# A nanobody against a glutathione S-transferase domain protein

Our target was a glutathione S-transferase domain protein from Alphaproteobacteria.

Target sequence: MPMTLFYAPRSPFAAKVRVCLAEMAGAKDEVEEVPADPWTDETLRALNPLCKVPTLRLDAAAGGGNLYGSSVIVQYLDARFDGKLVPTEGPTRWDALRREALGDGLAEAVIRRFVEGLDPDNARRDKVIARQEAAITAVLDHLDAEAAWTESALDLGAVAVGTALRYLTGRSPEITWQAERPRLAGWFGRFITRPSVATLGY

Starting nanobody, numbered sequentially along the chain: QVQLQESGGGLVQAGGSLRLSCAASGSTSSFIEYGWYRQAPGKQREFVAISRGGKNFYAGSVKGRFTISRDNAKNTVYLQMNSLEPEDTAVYYCNVENLFWEYWGQGTQVTVSA

Every structure and binding effect here was predicted by computation, and none was measured.

## CDR2 and the surface opposite it

We began with I50Y, in the binder's CDR2, where Ile50 rested against the target's Pro173. The edit was expected to weaken binding relative to the starting design, our initial reference. The variant could not be placed reliably on the target, so we can only infer that a tyrosine ring fitted this spot less well than isoleucine.

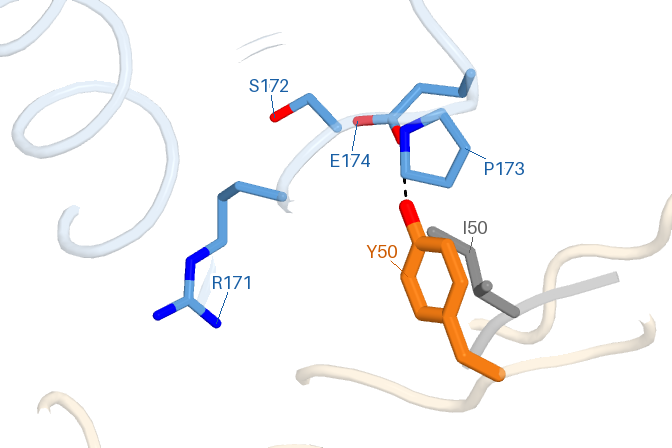
I50Y near the target's Pro173 and Glu174, with the old side chain in gray, the new one in orange and target residues in blue. In every panel, a dashed line is a polar contact in that particular model; some don't hold up in repeat predictions, and the text doesn't count them.

Round two was K55R+F57H. The binder's Lys55 formed a salt bridge with the target's Asp121, close to the like-charged Arg125, while Phe57 lay against the target's Glu174. Swapping in the pair left a weaker predicted binder. Arg55 kept the bridge and added hydrogen bonds to the target backbone at Gly117 and Asp119, and His57 still met Glu174. Farther away, the binder's Phe100 lost the target's Ala8. These contacts offered no clear explanation, and neither edit could be blamed alone.

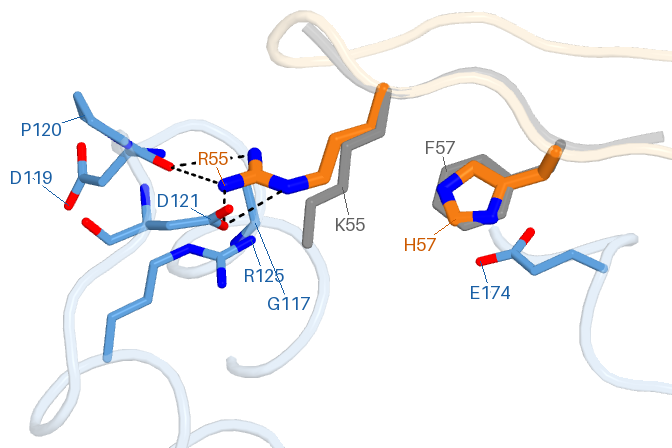
K55R+F57H with the target's Gly117, Asp119, Asp121, Arg125 and Glu174.

Next came R52S. The binder's Arg52 leaned on the target's Phe114 and Leu118, hydrogen-bonded to the backbone of Arg171 and formed a salt bridge with Glu174, though it sat near the positive Arg113. The edit probably impaired binding severely, and no dependable pose emerged. Arginine offers a long stem for packing and a charged tip for pairing, and serine presumably could replace neither.

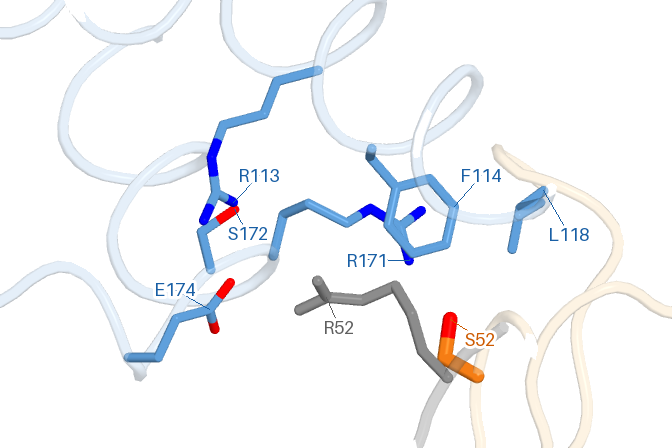
R52S with the target's Arg113, Phe114, Leu118, Arg171 and Glu174.

One position along, round four tried G53R, where the binder's glycine just grazed the target's Gly117 and Leu118. This variant was a far worse predicted binder than the reference. Its placement was uncertain, but a long side chain may have found no room so close to the target's helix.

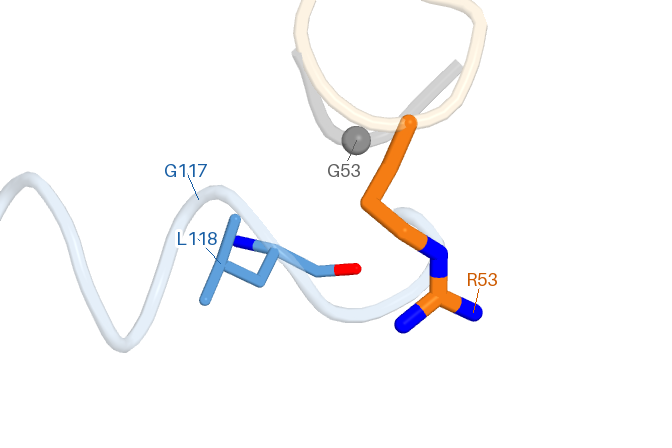
G53R beside the target's Gly117 and Leu118, with the variant laid onto the earlier design's pose.

## CDR3, with visits to CDR2

Round five moved to CDR3 with F100L. The binder's Phe100 touched the target's Ala8, Pro38 and Trp39, and shared a backbone hydrogen bond with Arg10. In the predictions, F100L underperformed the reference. Leucine kept everything except the contact with Trp39, which suggested that the aromatic ring was useful for reaching that tryptophan.

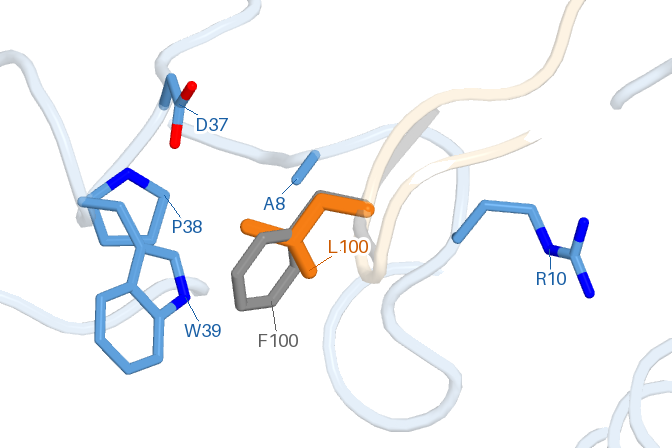
F100L with the target's Ala8, Arg10, Pro38 and Trp39.

Round six returned to the binder's Gly53, at the edge of the target's Gly117 and Leu118, with G53N. This was expected to weaken binding. Again there was no trustworthy pose. Even a modest side chain may have crowded the site, or the loop may have needed glycine's backbone freedom.

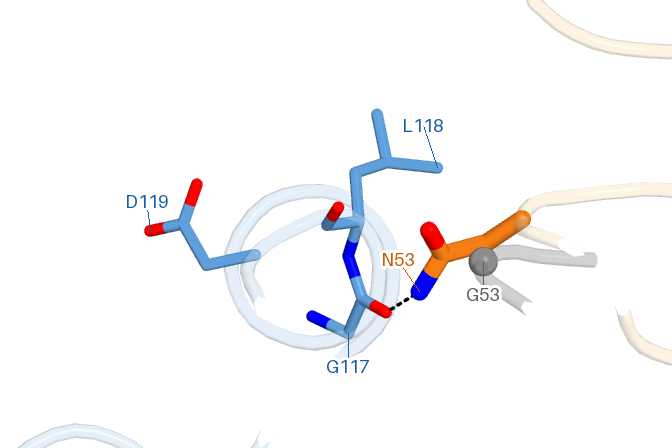
G53N near the target's Gly117, Leu118 and Asp119.

Then came E102A, in CDR3. The binder's Glu102 lay along the target's Arg10 and formed a salt bridge with it. Swapping in alanine gave a much stronger predicted binder, which became the reference. Ala102 only brushed the target's Arg10 and Tyr202, so the contacts did not explain the gain. The binder's Glu97 already paired with Arg10, and perhaps a second acid cost more in lost water and repulsion than it repaid.

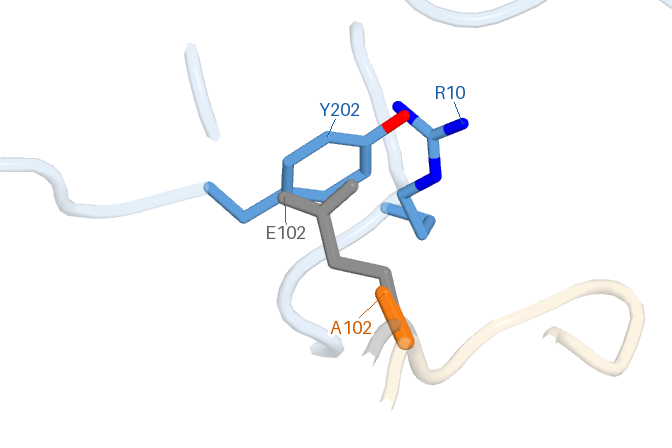
E102A with the target's Arg10 and Tyr202.

Round eight was L99I. The binder's Leu99 sat against the target's Trp39 and Phe114, with a backbone hydrogen bond to Arg171. The edit probably made little difference to binding, and it was not kept. Isoleucine lost Phe114 but held the other contacts, so either hydrophobic shape seemed acceptable.

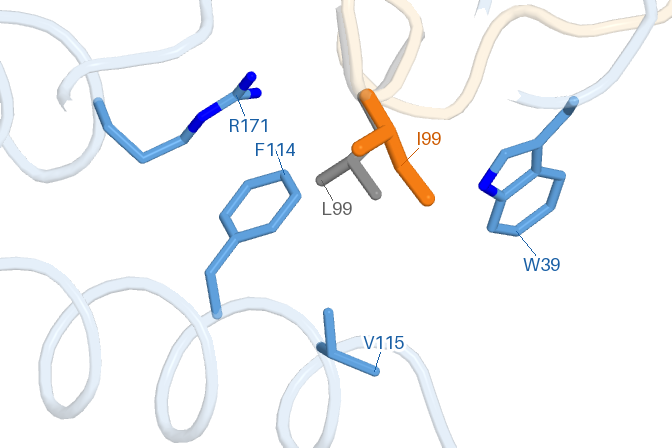
L99I with the target's Trp39, Phe114, Val115 and Arg171.

Round nine combined G53S+W101L. The binder's Gly53 skimmed the target's Gly117 and Leu118, while Trp101 covered the target's Pro9, Pro35 and Asp37. The variant was a worse predicted binder than the reference. Ser53 gained packing and a hydrogen bond to the backbone of Leu118, whereas Leu101 made only glancing contact with the target's Arg10 and Asp37. Losing the broad tryptophan ring was a plausible cause, but so was losing the glycine.

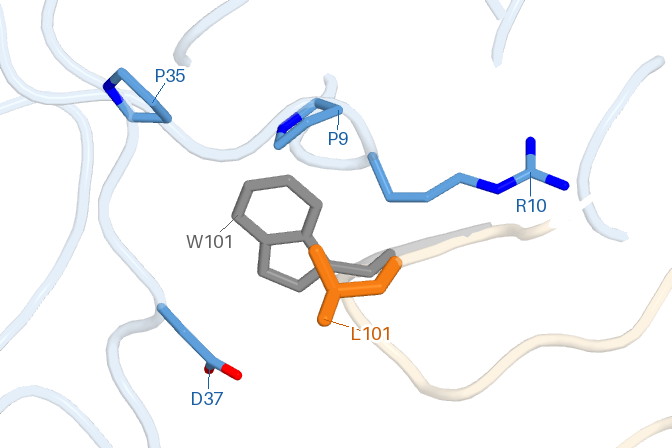
W101L with the target's Pro9, Arg10, Pro35 and Asp37.

## Around the target's Pro173 and Leu118

Round ten put I50P at the binder position that touched the target's Pro173. It was predicted to fall far short of the reference. Pro50 made no lasting contact, although new ones appeared elsewhere: the binder's Glu33, Asn98 and Phe100 reached the target's Arg171, Asp37 and Ser11, respectively. Proline lacks a backbone amide hydrogen and may have distorted the strand, as well as giving up isoleucine's packing.

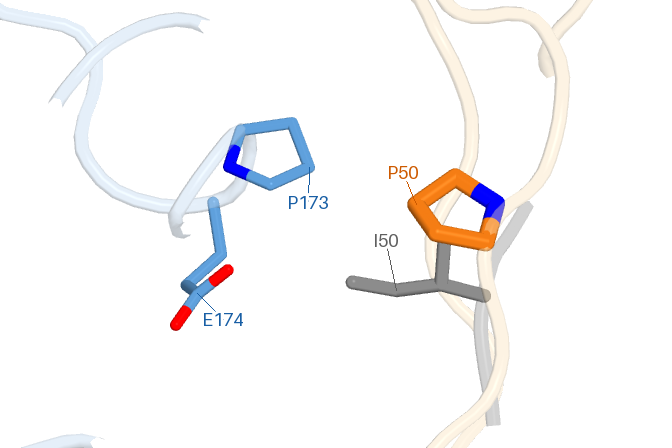
I50P with the target's Pro173 and Glu174.

Round eleven paired I50Y+G53Q, replacing the binder's isoleucine against the target's Pro173 and its glycine beside Gly117 and Leu118. The pair was expected to weaken binding greatly. No reliable pose was found. Crowding at either site would fit the earlier rounds, but glutamine's share could not be separated out.

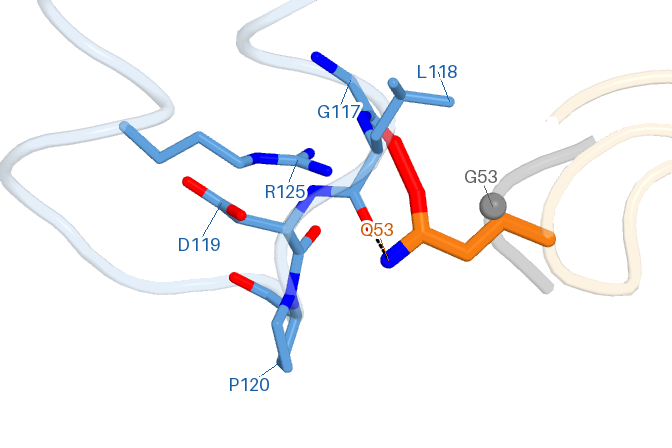
G53Q near the target's Gly117, Leu118, Asp119, Pro120 and Arg125.

## CDR1 and the neighboring loops

Round twelve was I32V+L99I. In CDR1, the binder's Ile32 touched the target's Phe114 and Leu118; Leu99 met Trp39 and Phe114 and hydrogen-bonded through its backbone to Arg171. Swapping in both gave a stronger predicted binder, and both were carried into the new reference. Val32 kept its partners, while Ile99 again lost only Phe114. Since L99I alone had been about neutral, the gain pointed to valine, by itself or together with Ile99. A slightly smaller side chain may have fitted more comfortably, though the contacts did not show why.

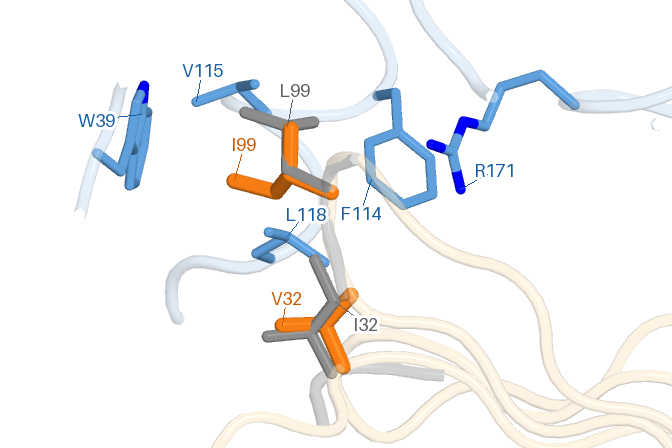
I32V+L99I with the target's Trp39, Phe114, Val115, Leu118 and Arg171.

Round thirteen tried K55R alone, at the binder lysine that paired with the target's Asp121 near Arg125. It probably left binding much as it was, and the reference stayed. Arg55 remained near Arg125 but lost the salt bridge, and the binder's framework Phe47 lost the target's Glu174, so neither contact looked essential. This cast some suspicion on F57H in round two, although the background had since changed.

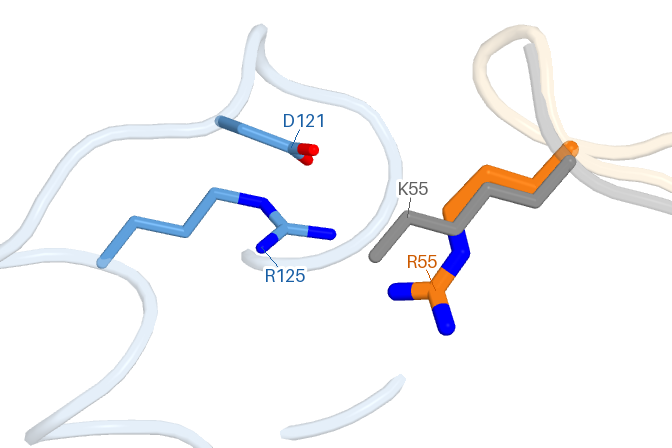
K55R with the target's Asp121 and Arg125.

Next was S30G, at a CDR1 serine with no persistent target contact. The variant was about as good a predicted binder as the reference and was not adopted. Glycine also stayed clear of the target, so the hydroxyl apparently contributed little.

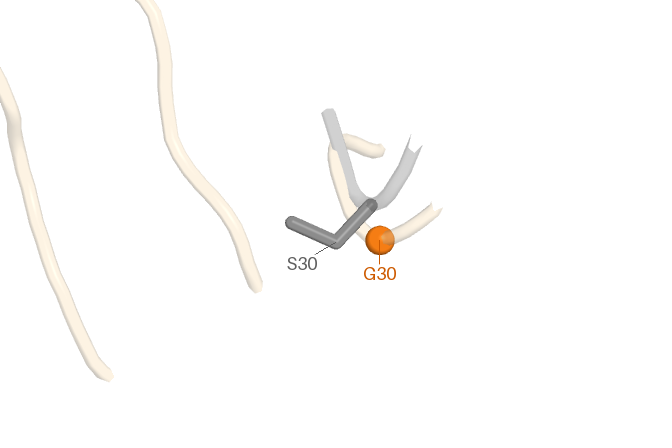
S30G, with no target residue close enough to be drawn.

Round fifteen changed the adjacent serine with S29L, again at a binder position without a stable target contact. In the predictions it outperformed the reference and took its place. Leu29 made no lasting contact either, but the pose shifted. The binder's Phe31 now met the target's Leu118, Glu33 met Phe114, and Arg52 added Gly117. Meanwhile Val32 left Phe114 and Leu118, and Arg52 lost its hydrogen bond to Arg171. The benefit was presumably indirect, perhaps through a reshaped CDR1.

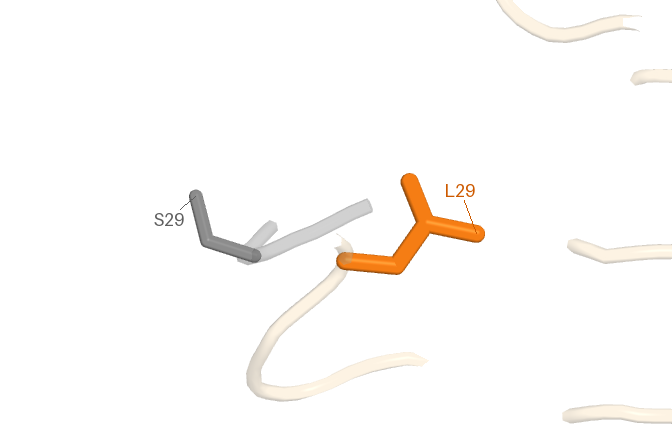
S29L, with the old binder laid onto the new pose and no target residue close enough to be drawn.

Round sixteen revisited R52S in this pose, where the binder's Arg52 lay across the target's Phe114, Gly117 and Leu118 and bridged to Glu174, still near Arg113. The edit was expected to weaken binding sharply. Ser52 scarcely reached Phe114 and Leu118, and the pose moved again. The binder's Val32 regained those two residues and Glu33 paired with the target's Arg171, but Phe31 lost Leu118 and Gly53 lost its hydrogen bonds to Gly117 and Arg125. As in round three, arginine's reach and charge seemed to anchor the loop.

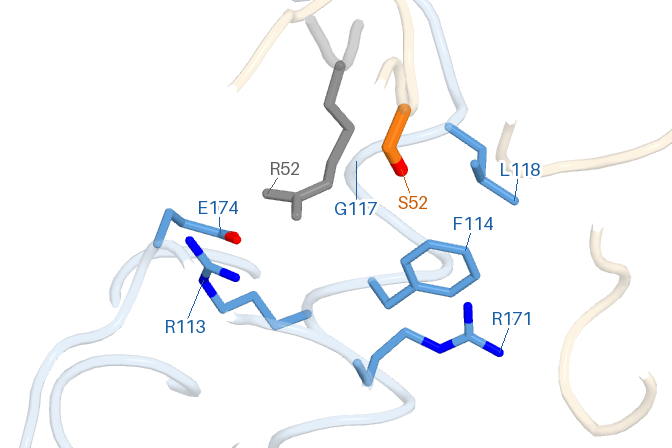
R52S with the target's Arg113, Phe114, Gly117, Leu118, Arg171 and Glu174.

## What this target wants from a binder

The best design came from round fifteen and carried S29L+I32V+L99I+E102A. It was predicted to bind far better than the starting nanobody, with a confidently modelled interface.

Final sequence: QVQLQESGGGLVQAGGSLRLSCAASGSTLSFVEYGWYRQAPGKQREFVAISRGGKNFYAGSVKGRFTISRDNAKNTVYLQMNSLEPEDTAVYYCNVENIFWAYWGQGTQVTVSA

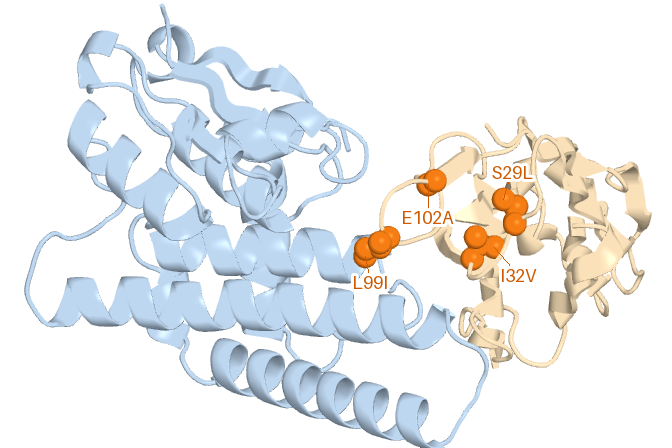
The whole final complex, with the target in pale blue, the binder in pale orange and the side chains that differ from the start as orange spheres.

The predictions favored covering the target's hydrophobic helix face, from Ile111 to Leu118, with polar anchors alongside. In CDR2, they favored arginine at 52, spanning that face and pairing with the target's Glu174, and glycine at 53, whose backbone bonded to the target's Gly117 and Arg125. Isoleucine was preferred at 50, and either lysine or arginine served at 55. The binder's Phe47 and Phe57 flanked Glu174, though neither was changed alone.

In CDR3, they favored a branched hydrophobic residue at 99, where isoleucine ended up against the target's Ile111, Phe114 and Val115, an aromatic ring at 100 against Trp39, and alanine over glutamate at 102. The binder's Glu97, never edited, paired with the target's Arg10 and Arg171. In CDR1, leucine at 29 and probably valine at 32 helped, with Phe31 and Glu33 making the final contacts.

The predictions disfavored shortening Arg52, putting tyrosine or proline at 50, adding a side chain at 53 and replacing the ring at 100 with leucine. More tentatively, since these edits came only in pairs, they favored leaving Phe57 and Trp101 in place.